Interviewer: The starting design is a nanobody against a bacterial Hpt domain-containing protein.

The target is: MTIVTTNPTRQTLFNEQHALASAGGDAEVLREIASLFLADLPRRLDELREAVQLAAFERVAYVAHSLRGSAAVFGSDAAVEATLRLELLAQHRKAEALPAAATEVEFLLRKLAETVAREVVHLEG

The nanobody is: QVQLVESGGGLVQAGGSLRLSCAASGSISSFLFMGWYRQAPGKQRELVAAIFSDGDTHYADSVKGRFTLSRDNAKNTVYLQMNSLKPEDTAVYYCNVYSGGDYWGQGTQVTVSS

Computed backbone of the complex, before any changes:
Amino acid sequence: MTIVTTNPTRQTLFNEQHALASAGGDAEVLREIASLFLADLPRRLDELREAVQLAAFERVAYVAHSLRGSAAVFGSDAAVEATLRLELLAQHRKAEALPAAATEVEFLLRKLAETVAREVVHLEG
Amino acid sequence: QVQLVESGGGLVQAGGSLRLSCAASGSISSFLFMGWYRQAPGKQRELVAAIFSDGDTHYADSVKGRFTLSRDNAKNTVYLQMNSLKPEDTAVYYCNVYSGGDYWGQGTQVTVSS
Repeated sequence: MTIVTTNPTRQTLFNEQHALASAGGDAEVLREIASLFLADLPRRLDELREAVQLAAFERVAYVAHSLRGSAAVFGSDAAVEATLRLELLAQHRKAEALPAAATEVEFLLRKLAETVAREVVHLEG
Repeated sequence: QVQLVESGGGLVQAGGSLRLSCAASGSISSFLFMGWYRQAPGKQRELVAAIFSDGDTHYADSVKGRFTLSRDNAKNTVYLQMNSLKPEDTAVYYCNVYSGGDYWGQGTQVTVSS
């Protein structure tokens, strides 16, 4: 996704202070949460892709909602908003729009995962 | 490149009404999603209302029945009519368009006094 804007948007991919607060200020707990997120993400994205391919609207909405919770932990405004959009499209049965919206979700979550792997899992708390 | 221009915010007494406008500038050949988010101090930004390209709409439960979203396709403009306003509706309201990318307005303050 390419965002070309002069508006004061705050589309943060990863917010370290927010993520630490989500873990109660405990860096070791944050690393554990991050490690689980990284380990589970490929399977969750596979589930999303399959649900989209089948136009299984309730499954798409469920997986999108779950992924949004993960994105929120890391303060990812971009991923939170993309997963919300996907969830709404599924709830409103916009089948033709699901593939593109899911592709955007996958892209942002993979970018978030790269950042989390570098900044959190390899950080000394 | 899309720019969004919001207007219509302000101060209003509880029970009153406001109408927000968001005009998109630049070329939008198609959009998937247009709508309004809001962010109160100390809170995460939340979706208020959205309209899809086919005219279908979505409203947050907290505003359903009180807020109405409409669109003028010829002007690439969405309107949010906010009735029966409550102090908890106080927030900065942001227009959002998704059309090959996310585009955001700079926000307009809505303050509802008791």

How does it sit?

Designer: Across a largely helical face. Numbering each chain sequentially, the binder's Phe33, Leu47, Phe52 and Tyr98 cover a strip around the target's Leu84, Arg85, Leu88 and Leu89. CDR2 also meets the target's His92 and Lys94, while the binder's Arg45 pairs with target Glu81. These structures and all the outcomes are predictions, with no measurements behind them.

Interviewer: The binder's Phe52, in CDR2, rests against the target's Leu88, Leu89, His92 and Lys94. What happens to binding with Phe52Tyr?

Designer: Predicted binding gets much weaker, and no reliable pose emerges. The added hydroxyl may be hard to accommodate beside those leucines.

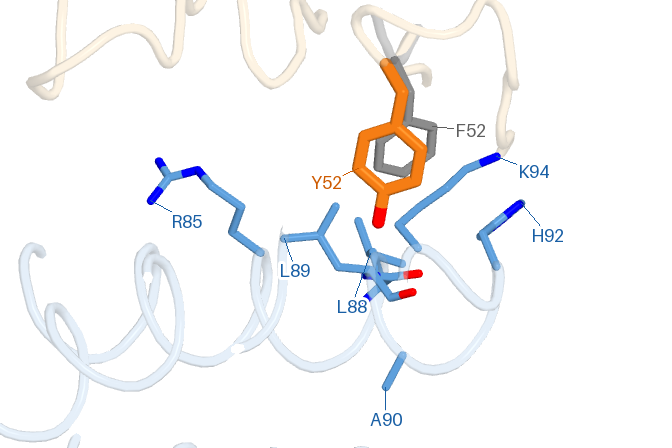
Phe52Tyr overlaid near target Leu88, Leu89 and His92, with the old side chain gray, the new one orange and target residues blue. Here and below, any dashes link polar atoms that lie close in one sampled model; a bond that most other predictions lack is treated as absent in the text.

Interviewer: Nearby, Asp56 hydrogen-bonds to target His92 and forms a salt bridge with Lys94. Is Asp56Tyr likely to be harmful?

Designer: Yes, likely very harmful. The mutant can't be placed with confidence, perhaps because a bulky neutral ring cannot replace that charge pair.

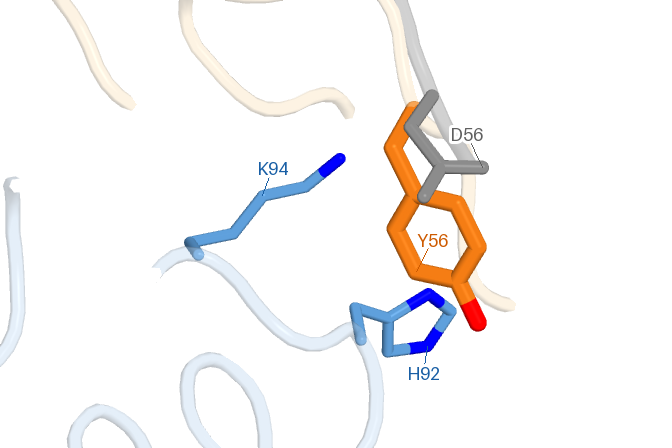
Asp56Tyr on the earlier pose, beside target His92 and Lys94.

Interviewer: In the binder, Thr57 grazes target His92, His58 contacts Leu88 and His92, and Asp102 bonds with Gln11 and Arg85. Is Thr57Ile + His58Asp + Asp102Gln predicted to strengthen or weaken binding?

Designer: To weaken it greatly, leaving no dependable pose. Disturbing CDR2 and CDR3 together may cost too many contacts, but no single swap can be blamed.

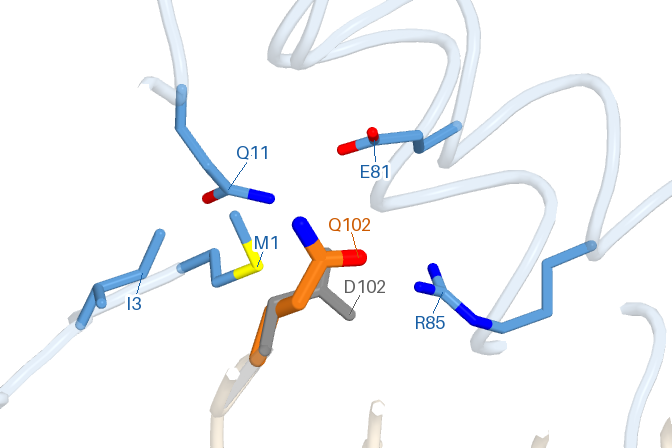
Asp102Gln on the earlier pose, near target Gln11, Glu81 and Arg85.

Interviewer: Phe33 lies against target Arg85 and Leu88, Tyr98 against Arg85, and the binder's Asn96 has no steady partner. Explain what Phe33Tyr + Asn96Pro + Tyr98Ala does.

Designer: It impairs modelled binding. The pose shifts, Tyr33 keeps only Arg85, and Ala98 hardly reaches it. Binder Tyr103 gains target Pro8 and Arg10, but the salt bridges to Glu81 and Arg85 go. Removing a ring while constraining the backbone with proline may unsettle CDR3.

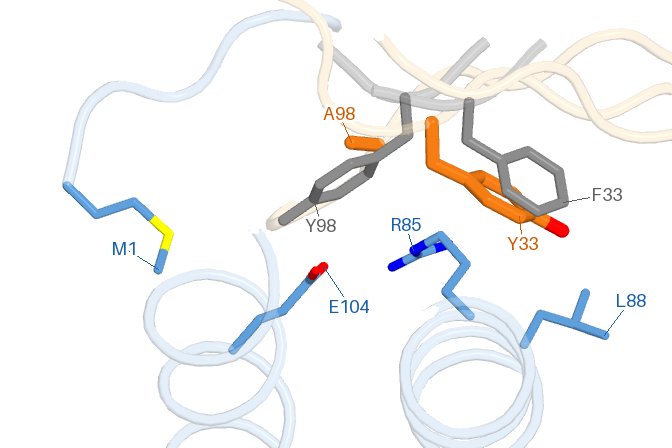
Phe33Tyr and Tyr98Ala near target Arg85 and Leu88.

Interviewer: Leu32 in CDR1 touches target Ala97. In CDR3, Gly100 has no steady contact, and Asp102 pairs with target Arg85 but sits near the similarly charged Glu81. Does Leu32Tyr + Gly100Asn + Asp102Asn give better affinity than the start?

Designer: Yes, better predicted affinity, so this becomes the current lead. Tyr32 keeps Ala97, and Asn102 only brushes Arg85. In a shifted pose, binder Gln44 reaches Asp77 and Tyr98 reaches Leu89, though the hydrogen bonds to His92 go. Relieving charge repulsion may help, but the swaps aren't separated here.

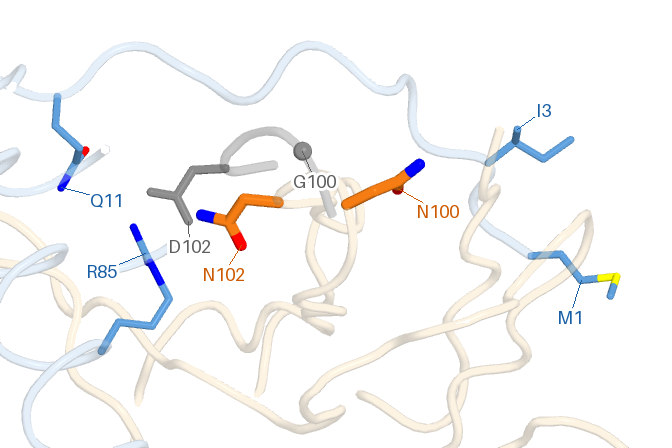
Asp102Asn and Gly100Asn with target Gln11 and Arg85.

Interviewer: Phe52 now sits against target Leu88, His92 and Lys94. What happens if we go with Phe52Leu?

Designer: Computed binding gets far weaker. Leucine keeps His92 and Lys94 but loses Leu88, suggesting that this site needs the ring's reach as well as its hydrophobicity.

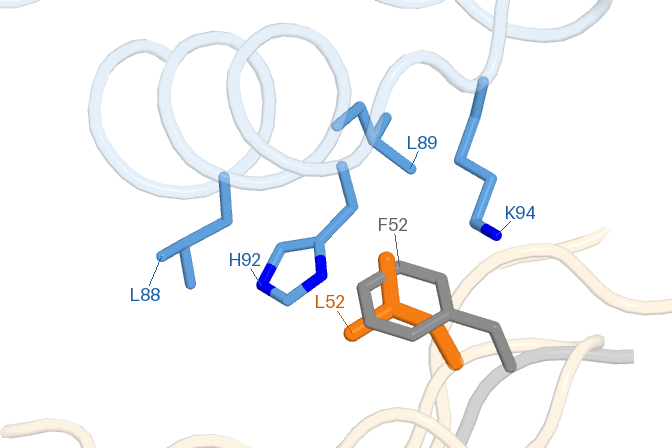
Phe52Leu among target Leu88, Leu89, His92 and Lys94.

Interviewer: Tyr98 leans on target Arg85 and Leu89. Is Tyr98Gln likely to hurt?

Designer: Yes, likely harmful. Glutamine hydrogen-bonds to Arg85 but gives up Leu89. That bond apparently doesn't repay the loss of a broad packing surface.

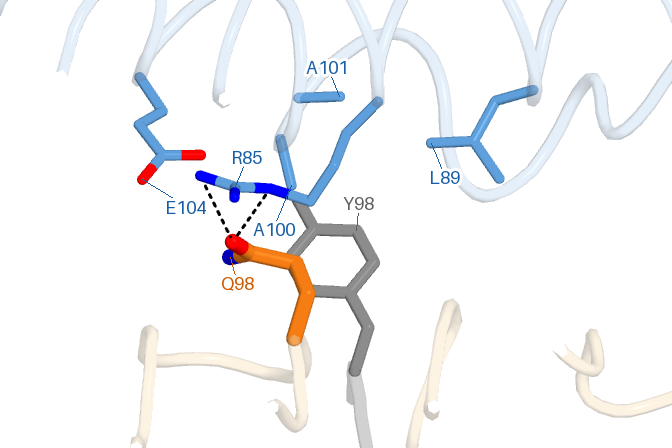
Tyr98Gln near target Arg85 and Leu89.

Interviewer: Tyr32 touches target Ala97, Asp56 pairs with Lys94, and binder Tyr103 has no steady contact. Should Tyr32Phe + Asp56Thr + Tyr103Leu strengthen or weaken binding?

Designer: It's predicted to weaken it sharply, with no trustworthy pose. Removing the charge opposite Lys94 is one possible cause.

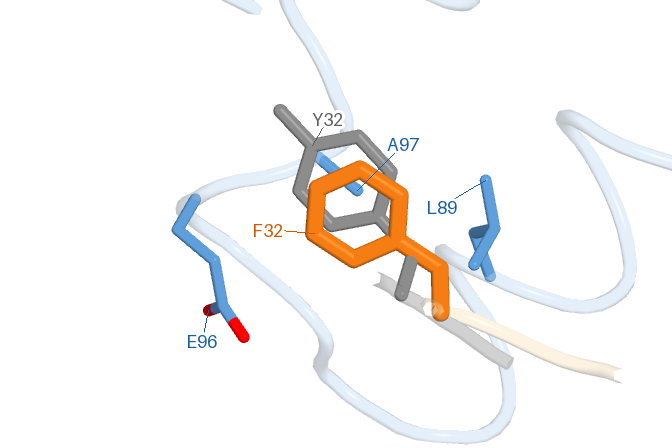
Tyr32Phe near target Leu89, Glu96 and Ala97.

Interviewer: Back to Tyr98, over target Arg85 and Leu89. Explain what Tyr98Phe does.

Designer: It impairs predicted binding. The pose shifts, yet the ring keeps both partners and adds target Ala100 and Ala101, while binder Trp104 leaves Pro8. The hydroxyl seems to matter, though the contacts don't show why.

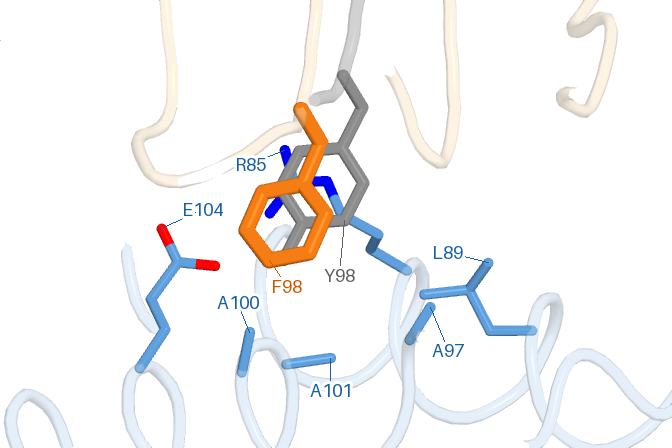
Tyr98Phe with target Arg85, Leu89, Ala100 and Ala101.

Interviewer: Asp54 in CDR2 forms a salt bridge with target Lys94. Does Asp54Glu give better affinity than the current lead?

Designer: Yes, better computed affinity, and the swap is carried forward. Glu54 only skims Lys94, and Asp56 loses its bridge too. Instead, binder Ser53, Asp56 and Arg45 hydrogen-bond to target Lys94, His92 and Asn7, respectively. The longer side chain may let its neighbours settle into better bonds.

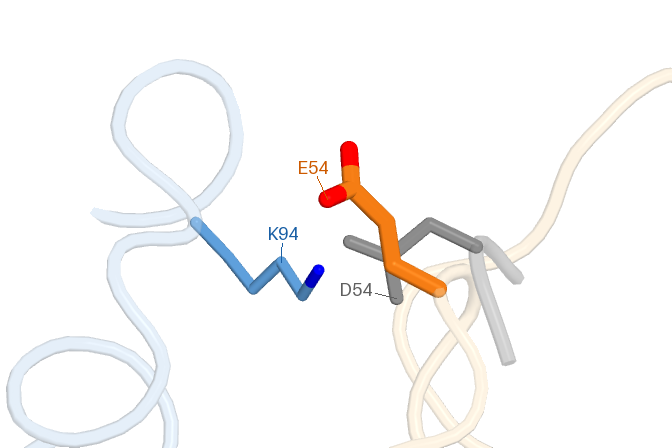
Asp54Glu beside target Lys94.

Interviewer: Tyr32 now covers target Glu96 and Ala97. What happens with Tyr32Glu?

Designer: Binding is expected to weaken. Glu32 retains only Ala97, and Ser53 loses its bond to target Lys94. An acid near Glu96 probably brings repulsion where the ring offers packing.

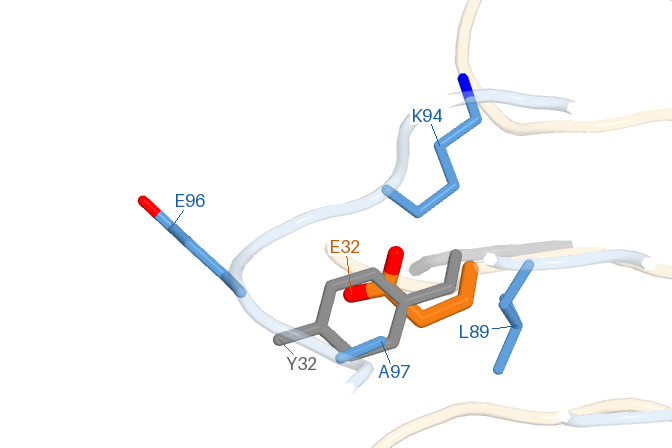
Tyr32Glu near target Lys94, Glu96 and Ala97.

Interviewer: With Tyr32 on that same patch, Glu54 and Asn102 lightly touch target Lys94 and Arg85. Is Tyr32Leu + Glu54Asp + Asn102Asp likely to be harmful?

Designer: Yes, likely very harmful. Both aspartates regain their salt bridges, but the pose shifts and framework contacts with target Asn7 and Asp77 disappear. This mutant is the start plus Gly100Asn, so that swap alone seems not to explain the current lead's advantage.

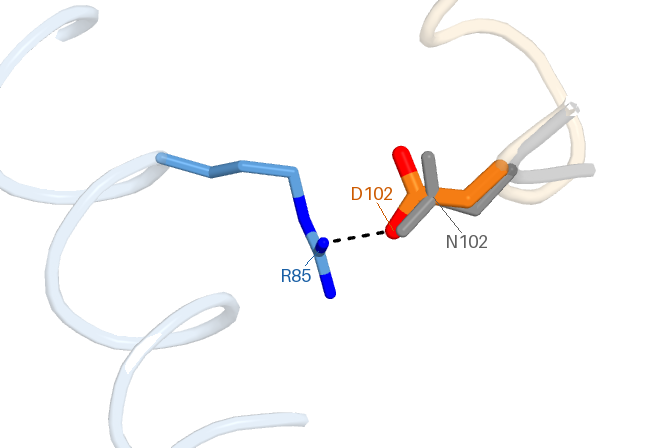
Asn102Asp beside target Arg85, with the old binder laid onto the new pose.

Interviewer: Tyr32 meets target Glu96 and Ala97, Phe52 meets Leu88, His92 and Lys94, and Tyr98 meets Arg85 and Leu89. Is Tyr32Phe + Phe52Leu + Tyr98Met predicted to strengthen or weaken binding?

Designer: To weaken it severely, with its placement uncertain. Phe52Leu is damaging alone, so it plausibly contributes.

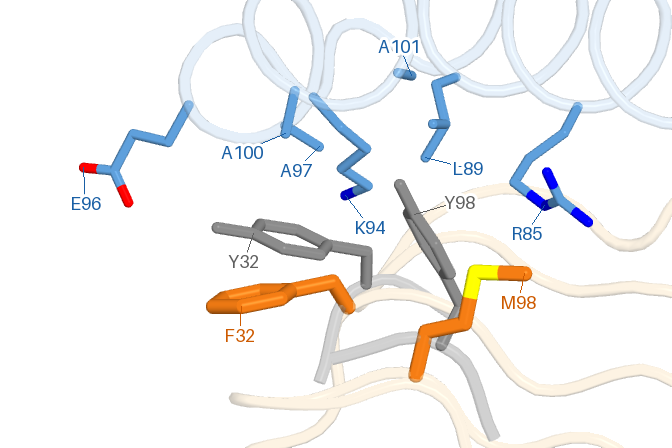
Tyr98Met and Tyr32Phe on the earlier pose, near target Arg85, Leu89, Glu96 and Ala97.

Interviewer: Phe52, Ser53 and Glu54 all meet target Lys94, through packing, a hydrogen bond and a glancing touch. Explain what Phe52Ile + Ser53Leu + Glu54Trp does.

Designer: It badly impairs modelled binding. In a shifted pose, Leu53 and Trp54 both contact target Lys94 and Glu96, but Ile52 misses Leu88, and framework contacts with Asp77 and Asn7 are lost. Extra contact at the edge apparently can't make up for that.

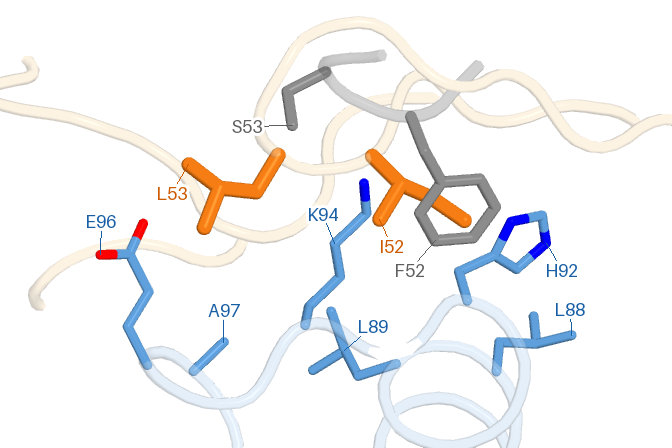
Phe52Ile and Ser53Leu near target Leu88, His92, Lys94 and Glu96.

Interviewer: Phe33 in CDR1 now rests on target Arg85 and Leu89. Does Phe33Tyr give better affinity?

Designer: No, about equal predicted affinity, so the current lead stays. Tyrosine keeps both contacts, suggesting that the ring does the work and the hydroxyl has room.

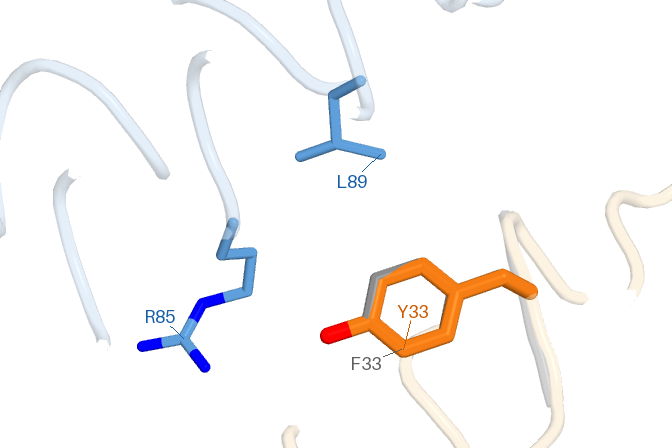
Phe33Tyr against target Arg85 and Leu89.

Interviewer: Phe33 and Phe52 together span the target from Arg85 to Lys94, and Thr57 grazes His92. What happens with Phe33Val + Phe52Ile + Thr57Ile?

Designer: Predicted binding falls steeply, and no convincing pose remains. Two smaller, branched side chains probably can't cover the helix as the rings do.

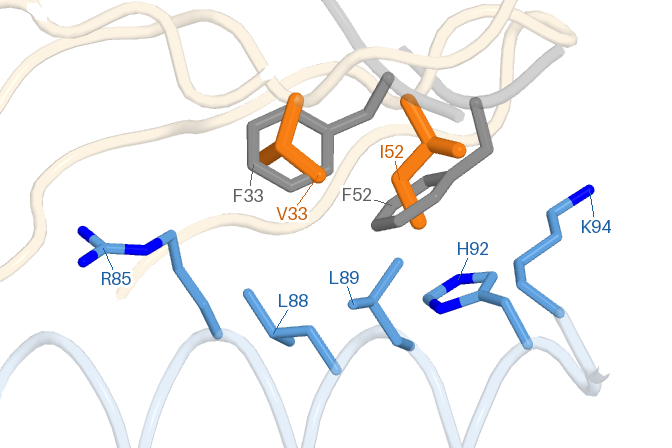
Phe52Ile and Phe33Val with target Arg85, Leu88, Leu89 and His92.

Interviewer: Phe52 and Asp56 share target His92, while Tyr98 covers Arg85 and Leu89. Is Phe52Asp + Asp56Gln + Tyr98Trp likely to be harmful?

Designer: Yes, likely severely so. There's no reliable pose to interpret, but placing a charge against target Leu88 could be costly, and tryptophan may crowd its site.

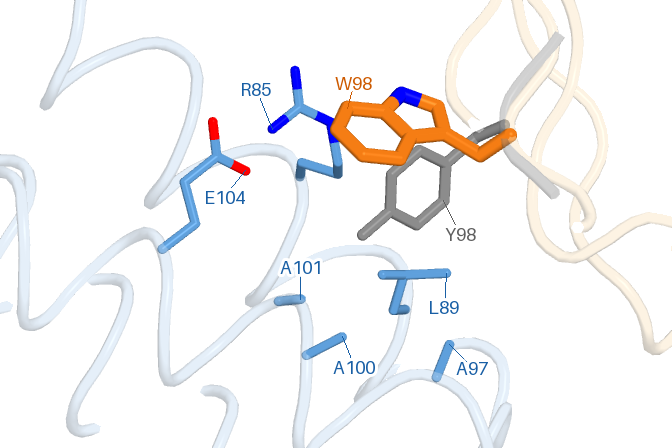
Tyr98Trp on the earlier pose, near target Arg85, Leu89 and Ala101.

Interviewer: Take Phe52 on target Leu88, Thr57 just reaching His92, and Tyr98 on Arg85 and Leu89. Should Phe52Leu + Thr57Val + Tyr98Ala strengthen or weaken binding?

Designer: It's predicted to weaken it greatly. The binder adopts a different pose, with Leu52 on target Leu36 and Phe37, and Ala98 brushing Ile33. Losing both rings may leave too little to hold the original site.

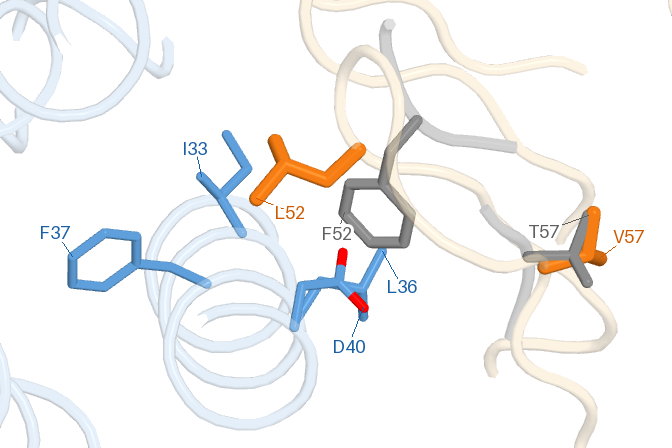
Phe52Leu and Thr57Val near target Leu36 and Phe37, with the old binder laid onto the new pose.

Interviewer: Asp56 lies against target His92 and hydrogen-bonds to it. Explain what Asp56Glu does.

Designer: It leaves computed binding about unchanged and isn't kept. Glu56 still touches His92 without the hydrogen bond, while binder Glu54 gains a salt bridge to Lys94. The two effects may cancel.

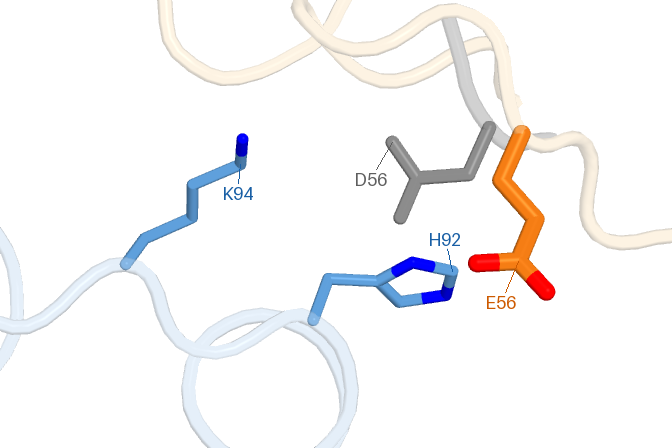
Asp56Glu beside target His92 and Lys94.

Interviewer: Which design comes out best overall?

Designer: The one carrying Leu32Tyr + Asp54Glu + Gly100Asn + Asp102Asn, predicted to bind far better than the start, with a confidently modelled interface.

Its sequence is: QVQLVESGGGLVQAGGSLRLSCAASGSISSFYFMGWYRQAPGKQRELVAAIFSEGDTHYADSVKGRFTLSRDNAKNTVYLQMNSLKPEDTAVYYCNVYSNGNYWGQGTQVTVSS

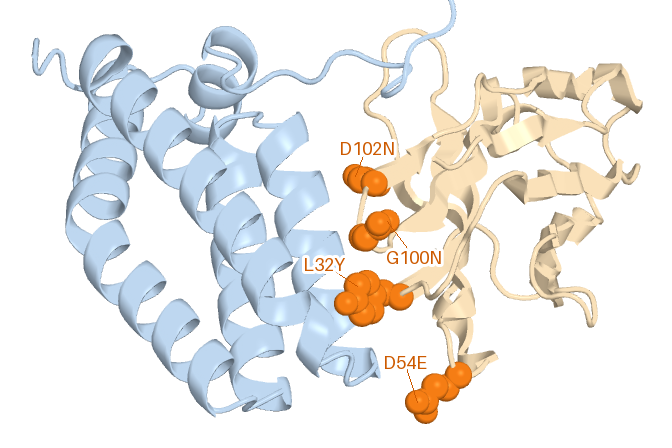
The final complex, with the target pale blue, the binder pale orange and side chains that differ from the start as orange spheres.

Interviewer: What does this target want from a binder?

Designer: The predictions favor aromatic rings over its Arg85, Leu88, Leu89 and His92. In the binder, that means phenylalanine at 52, tyrosine at 98, and either at 33. Tyr32 suits the target's Glu96 and Ala97, while framework Gln44, Arg45 and Trp104 hold its Asp77, Glu81 and N-terminal loop.

At the polar edge, they favor Glu54, a hydrogen-bonding Ser53 and either acid at 56. Neutral Asn102 is supported only in combination with other swaps. They disfavor an acid at 32, shrinking the rings at 52 or 98, and adding a hydroxyl at 52. Extra salt bridges alone don't signal better predicted binding.